Fitting a nanobody to a hydrophobic patch on a helix-turn-helix protein

The chemical problem at this site is to cover a greasy stretch of helix while accommodating the charged side chains around it. The target is a helix-turn-helix domain-containing protein from Actinomycetes, and the binder is a nanobody (VHH). Nothing here is measured: the structures are predicted, and each effect reflects how the model scores the interface.

Target sequence: MTIPRLTNREAGVLDLLADGLTAAAIGRRLGISVRTVHRHQGNLYRKLRASDRLVAVLRAQHLGLLETRAPR

Starting nanobody: EVQLVESGGGLVQPGGSLRLSCTTSTSLFSLLAVGWYRQAPGKQRELVASILRGGSTLYADSMKGRFTISRDNARNTVFLEMNNLTTEDTAVYYCNAFELDEDYYIERYWGQGTQVTVSS

This is the structural model for those sequences.
Amino acid sequence: MTIPRLTNREAGVLDLLADGLTAAAIGRRLGISVRTVHRHQGNLYRKLRASDRLVAVLRAQHLGLLETRAPR
Amino acid sequence: EVQLVESGGGLVQPGGSLRLSCTTSTSLFSLLAVGWYRQAPGKQRELVASILRGGSTLYADSMKGRFTISRDNARNTVFLEMNNLTTEDTAVYYCNAFELDEDYYIERYWGQGTQVTVSS
């Protein structure tokens, strides 16, 4: 199984999605439009083969793309 | 195999509130996440809210502020409190859980769903 390559912006969006921020809040935090956040989300979900934010976060944790929240 | 039982659905007037419950057959500590998806007639199933093993919560953007997810680890139960309901919230609500199996694959489990109907 190949670990997907994320751009710096995609990784940043992923971290903030995992923290529970809305797309609007992510846009404000990163200084980009909500439309741009959605574009990065789409690319990120495609790379992670994820249908939504929850699946994306869980796959990212499993693949080591995020800090693990609990032992296992 | 993880089994999930939903309850708390029903008929409610617009502006009303409901609390959904999902009881899991195993400890919530052994699951990566437990949460809620919903499917309205003619629409795709969509994430509503989830609570991760570490306690973090995730909400779909459209649900923030009206819905609250919580858990009772002692009873292996996850709750969805839904407030200020509108007809757009009419759907079958499914409990959903993820587990990491012994071969390190993520396995996904669904409940059978509970109907929520918001109607005058």
């Amino acid at each position: 199984m190949t670990i997907p390559r994320l751009t710096n912006r995609e990784a940043g969006v992923l971290d903030l999605l995992a923290d529970g921020l809305t797309a609007a809040a992510i846009g404000r935090r990163l200084g980009i439009s909500v439309r741009t956040v959605h574009r990065h989300q789409g690319n990120l979900y495609r790379k992670l083969r994820a249908s939504d934010r929850l699946v994306a976060v869980l796959r990212a944790q499993h693949l080591g793309l995020l800090e693990t929240r609990a032992p296992r | 195999e993880v089994q999930l039982v939903e309850s708390g659905g029903g008929l409610v007037q617009p502006g009303g509130s409901l609390r959904l419950s999902c009881t899991t057959s195993t400890s919530l500590f052994s699951l990566l996440a437990v949460g809620w998806y919903r499917q309205a007639p003619g629409k795709q199933r969509e994430l509503v809210a989830s609570i991760l093993r570490g306690g973090s919560t995730l909400y779909a953007d459209s649900m923030k502020g009206r819905f609250t997810i919580s858990r009772d680890n002692a009873r292996n139960t996850v709750f969805l409190e839904m407030n200020n309901l509108t007809t757009e919230d009419t759907a079958v609500y499914y409990c959903n859980a993820f587990e990491l199996d012994e071969d390190y694959y993520i396995e996904r489990y669904w409940g059978q769903g509970t109907q929520v109907t918001v109607s005058s």

Numbering is sequential along each chain, with no antibody scheme. Both chains have an L58, so watch the owner. Target L54 and L58 form the middle of the patch, initially covered by binder A33, Y37, L47, S50, L58, F98 and I106. At the rim, binder Y37 hydrogen bonds to target D52, and binder D61 forms a salt bridge with target R53. Each variant is built on and compared with the incumbent, the best design so far.

Y59R+I106V, in CDR2 and CDR3, is far less likely to bind, by the model. In the incumbent, the Y59 backbone hydrogen bonds to target R53, and I106 rests on target L58 and H62. The variant cannot be placed reliably. Arginine near R53 may be repelled and valine offers less surface, but the two effects cannot be separated.

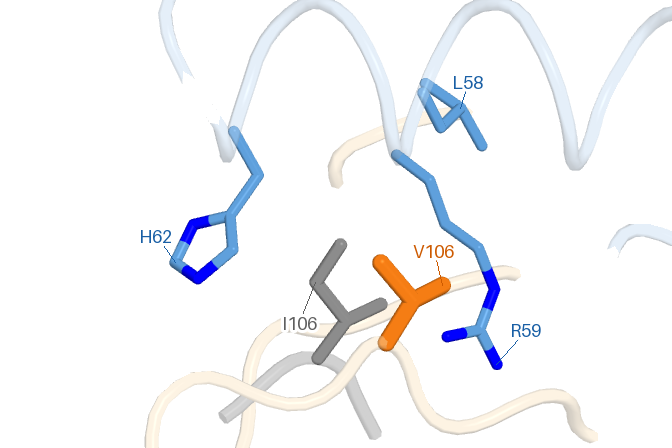
I106V beside target L58, R59 and H62, with the old side chain gray, the new one orange and target residues blue. Dashes in these pictures mark polar contacts in a single prediction; some don't hold up in repeat predictions, and the text doesn't count them.

With L58T+L100R, predicted binding is sharply reduced. Binder L58 in CDR2 lies against target A18, R53, L54 and V57, whereas L100 in CDR3 only grazes target H62. There is no trustworthy new pose, but shrinking a well-packed leucine to a polar threonine is a plausible cost.

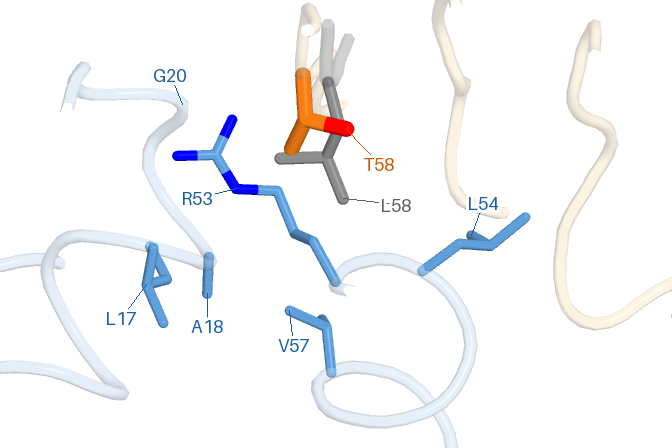
Binder L58T with target A18, R53, L54 and V57.

Y59Q+R108F is far inferior by the score. It replaces the residue whose backbone bonds to target R53, along with a CDR3 arginine that brushes target D52 and V55. Glutamine could make the same backbone bond, so with no dependable pose, the contacts leave the drop unexplained.

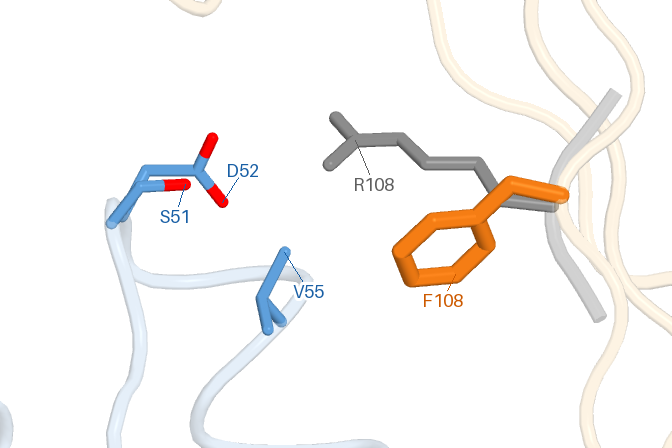
R108F laid onto the incumbent's pose, near target S51, D52 and V55.

For A33K+R108Y, the predicted effect is strongly negative. A33 in CDR1 puts its methyl group against target L58, and the model finds no convincing arrangement for the variant. A long, charged lysine probably suits that spot poorly, although losing R108 near target D52 could also matter.

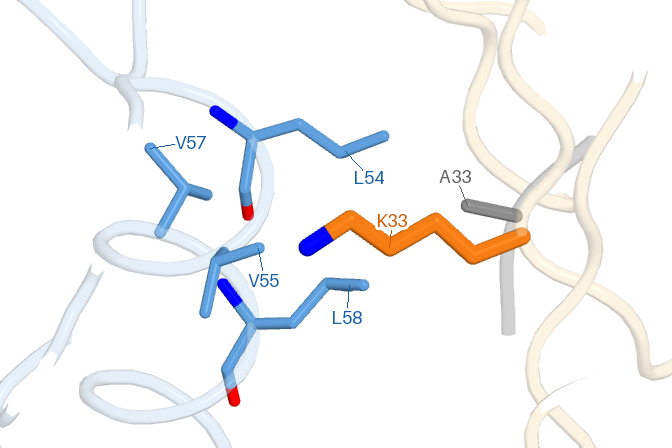
A33K overlaid on the incumbent's pose, with target L54, V55, V57 and L58.

I106L is superior by the score and becomes the incumbent. This CDR3 residue keeps target L58 and trades H62 for R59. Elsewhere, binder L52 gains contact with target L58, and binder L100 with target H62. Moving the side chain's branch one carbon outward seems to let its neighbours settle onto the helix.

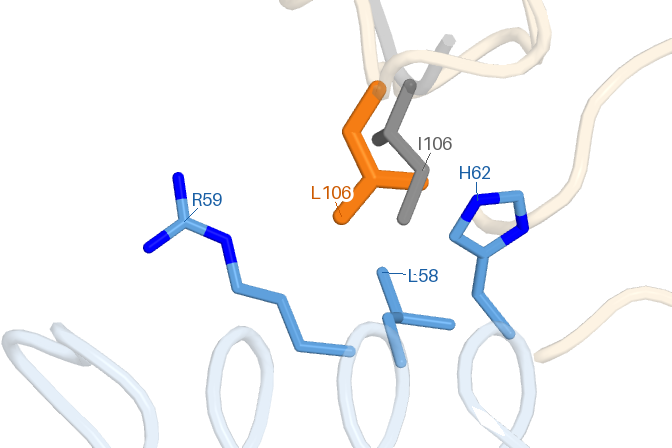
I106L next to target L58, R59 and H62.

Y104L, also in CDR3, leaves predicted binding essentially unchanged and is not kept. Tyrosine lies against target H62 and makes a backbone hydrogen bond to it, while leucine merely skims target M1. Those H62 contacts appear dispensable.

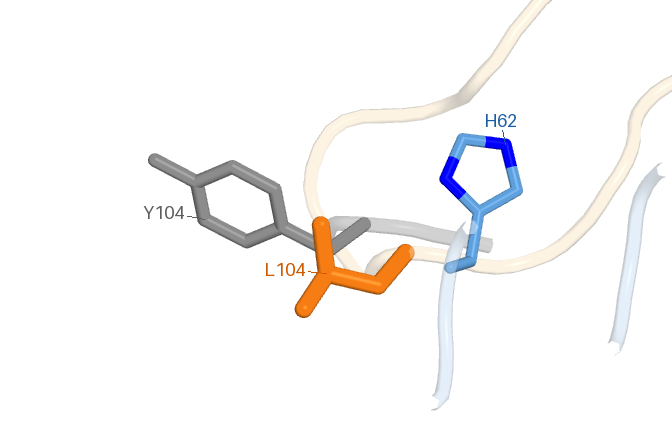
Y104L and target H62.

G55F+Y104V is less likely to bind, by the model. V104 retains both interactions with target H62, and F55 in CDR2 only brushes target P71, as glycine does. The contacts do not explain this, though the loop may prefer glycine's backbone freedom.

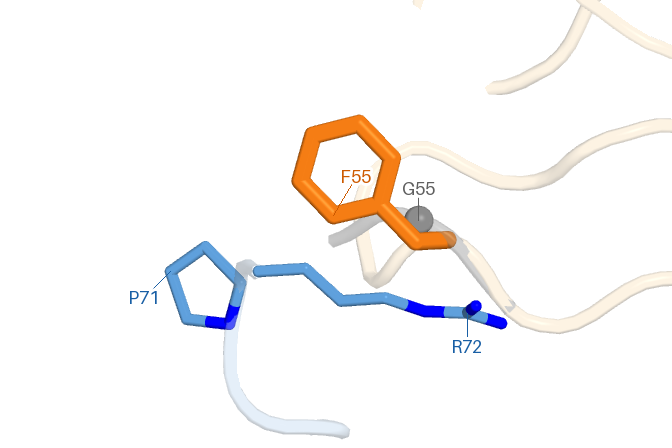
G55F near target P71 and R72.

Y59A+F98H greatly reduces predicted binding. F98 in CDR3 spans target L54, V55 and L58, and Y59 supplies the backbone bond to target R53. No reliable pose emerges. A polar histidine may suit that greasy surface badly, but removing the tyrosine ring could contribute just as much.

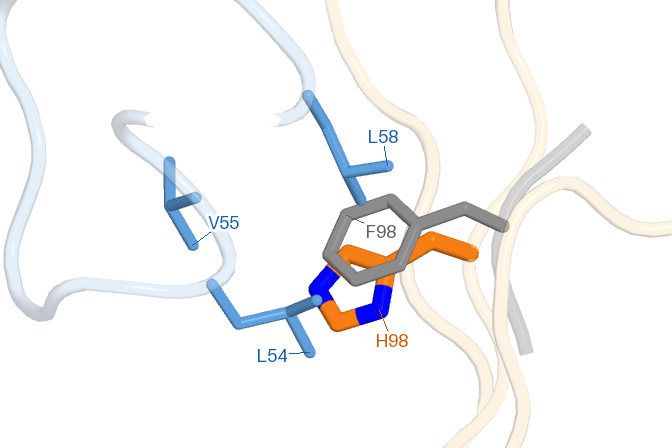
F98H facing target L54, V55 and L58.

The CDR2 pair S56E+L58D is much inferior by the score. S56 sits at the fringe by target R69 and P71, while binder L58 covers target A18, L54 and V57. The new geometry is uncertain, but burying a carboxylate on those nonpolar residues would mean stripping away its water for little return.

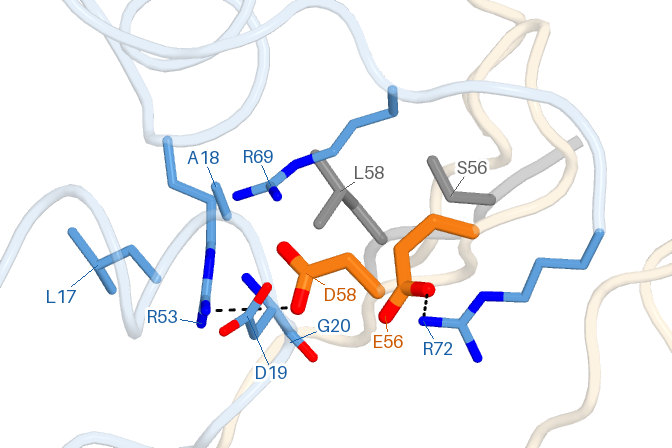
Binder S56E and L58D with target A18, D19, R53, R69 and R72.

L52I+G55W, again in CDR2, has a negative predicted effect. I52 adds target L54 and V57 to the existing contact with target L58. W55 meets target A18 and R69 and hydrogen bonds to the A18 backbone, but binder L58 loses A18. The new contacts may come at the expense of a better original fit.

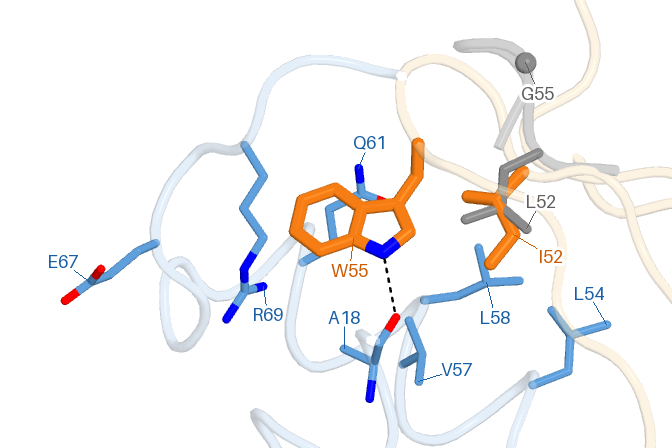
L52I and G55W, with the old binder laid onto the new pose, near target A18, L54, V57, L58 and R69.

By the model, L52F+L100P is much less likely to bind. The two leucines touch target L58 and H62 respectively, and their replacements yield no credible pose. Phenylalanine may crowd the helix, or proline may distort CDR3.

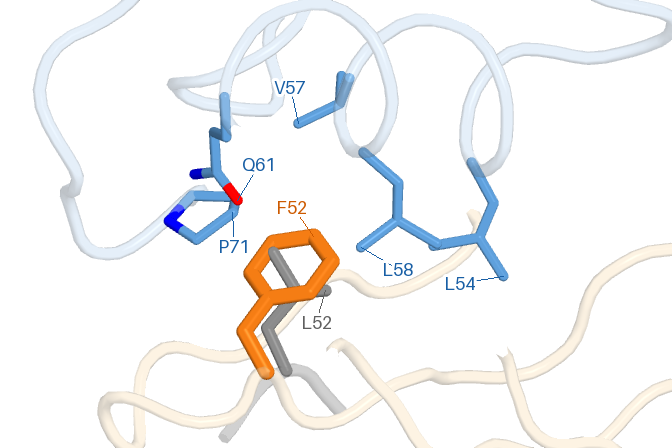
L52F beside target L54, V57, L58 and Q61.

Binder L58I on its own reduces predicted binding. Isoleucine keeps target L54 and V57 but exchanges A18 for R53. Since size and hydrophobicity hardly differ, leucine's shape, perhaps its reach toward A18, seems to be what counts.

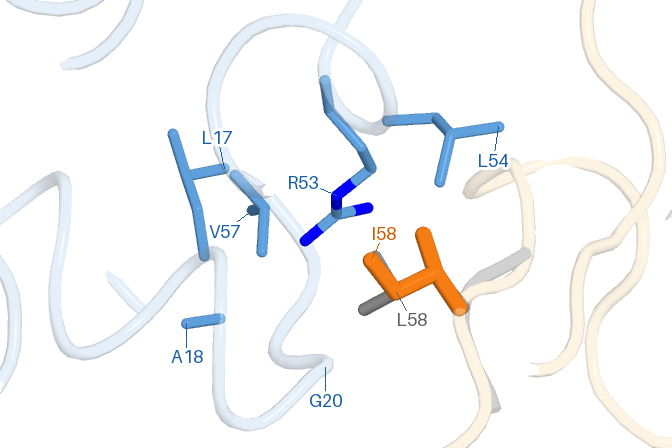
Binder L58I among target A18, R53, L54 and V57.

The predicted effect of G55N+L58E is large and negative. G55 is marginal to the interface, near target P71, while binder L58 sits on target A18, L54 and V57. The model cannot settle on a pose. As with aspartate, a charge on this nonpolar surface is the likely problem, though losing glycine may add to it.

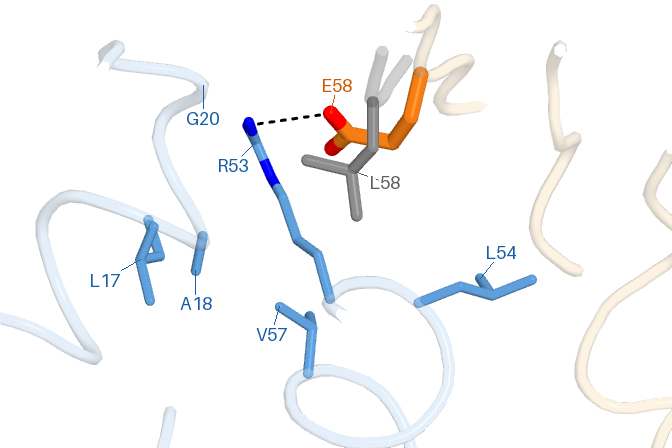
Binder L58E with target A18, G20, R53, L54 and V57.

L52V is inferior by the score. Both side chains contact target L58, so no lost partner explains it. A shorter residue branched close to the backbone may fill the space less well, and the earlier isoleucine shares that branching.

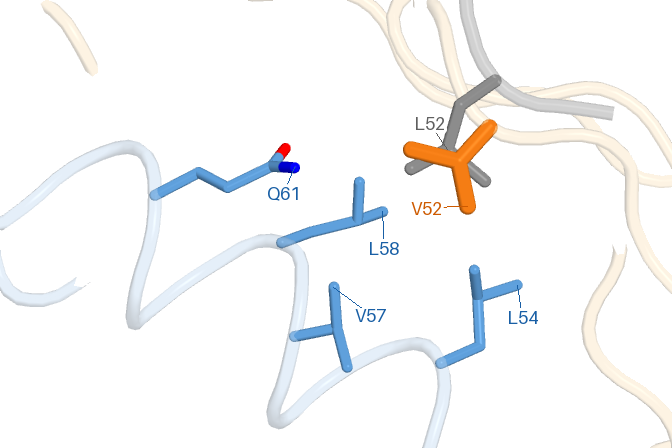
L52V near target L54, V57, L58 and Q61.

For F98S+Y104L, predicted binding is reduced. Where phenylalanine covers target L54, V55 and L58, serine scarcely reaches the last of these. L104 still touches target H62, without the backbone bond. Because Y104L alone is neutral on this incumbent, the missing ring at 98 is the probable cause.

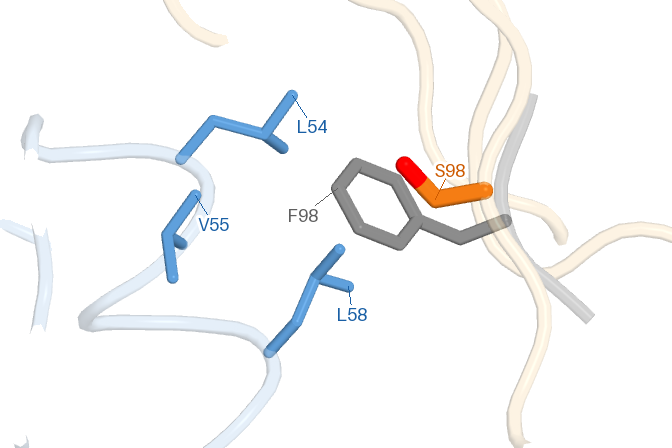
F98S opposite target L54, V55 and L58.

F29S+E102P is more likely to bind, by the model, and both changes join I106L in the incumbent. Neither position, in CDR1 and CDR3 respectively, has a consistent target contact before or after. An indirect effect on loop shape is possible, such as stiffening by proline, but neither change can be credited alone.

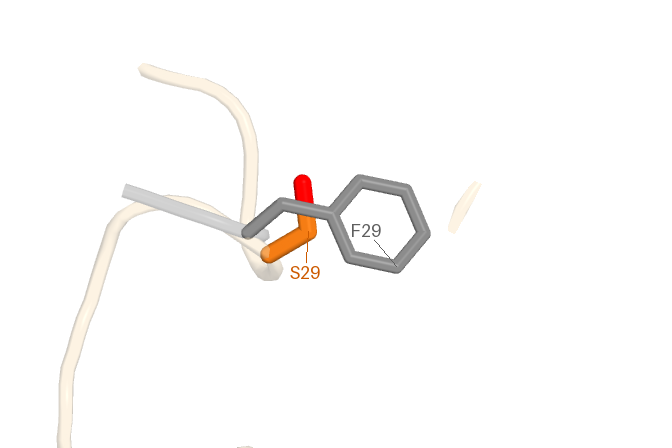
F29S, with no target residue close enough to draw.

L52N+G54M, in CDR2, is far inferior by the score. L52 now lies on target L54 and L58, and G54 just reaches target P71. With no reliable placement, I can only infer that an amide covers those leucines poorly, or that methionine disturbs the loop.

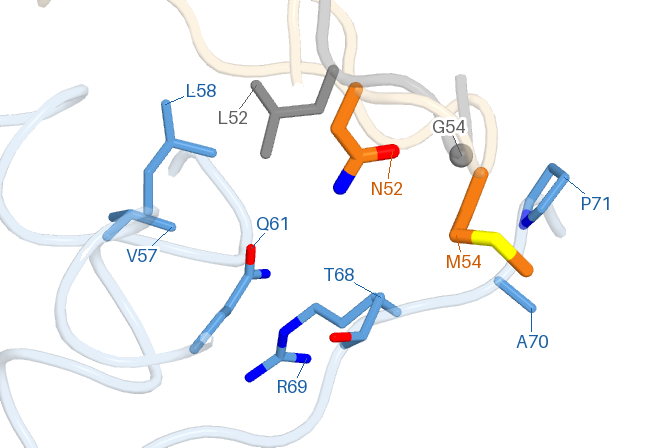
L52N and G54M with target V57, L58, Q61, R69 and P71.

L106Y has a roughly neutral predicted effect, so leucine stays. Tyrosine keeps target R59 but lets go of target L58. Meanwhile, binder Y105 picks up target R59 and H62, and binder Y104 loses H62. CDR3 appears to redistribute its contacts for no net gain.

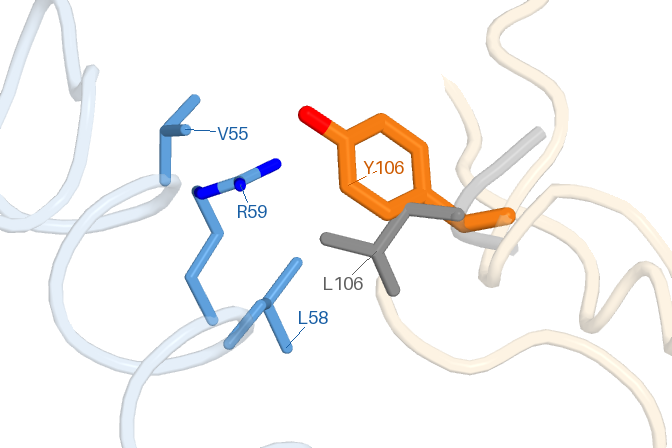
L106Y alongside target V55, L58 and R59.

With L32I+Y105D, predicted binding is improved, and both changes are kept. In CDR1, a glancing contact with target L58 becomes proper packing by I32. In CDR3, a tyrosine with no consistent partner gives way to an aspartate that forms a salt bridge with target R59. Each suits its surroundings, and either or both could account for the gain.

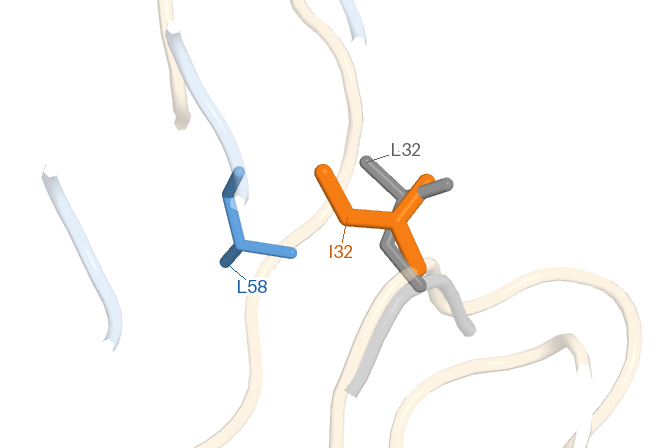
L32I beside target L58.

The best design overall is therefore F29S+L32I+E102P+Y105D+I106L. It is far superior to the start by the score, although confidence in its predicted interface is only moderate.

Final nanobody: EVQLVESGGGLVQPGGSLRLSCTTSTSLSSLIAVGWYRQAPGKQRELVASILRGGSTLYADSMKGRFTISRDNARNTVFLEMNNLTTEDTAVYYCNAFELDPDYDLERYWGQGTQVTVSS

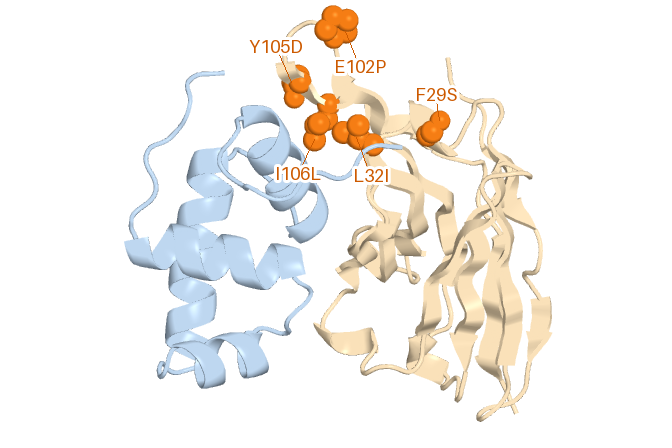
The whole final complex, with the target pale blue, the binder pale orange and side chains that differ from the start as orange spheres.

What the predictions favor is a closely fitted nonpolar cover over target L54, V57 and L58. Binder positions 52 and 58 do best as leucine, with even conservative replacements falling short, and 98 does best as phenylalanine. Binder I32, A33, Y37, L47 and S50 complete the cover, though the last three are never varied. At 106, leucine beats isoleucine and tyrosine is tolerated.

Around the rim, the favored design matches polar groups to the target: binder Y37 to D52, binder D61 and the Y59 backbone to R53, and binder D105 to R59. Binder L100 and Y104 rest on target H62, with some latitude at 104. The predictions argue against charged or polar replacements at binder 33, 52, 58 and 98, and against replacing G54, G55, Y59 or R108, although these warnings all come from paired changes. In these models, charge belongs at the edge beside a partner, and the middle needs hydrophobic side chains of a matching shape.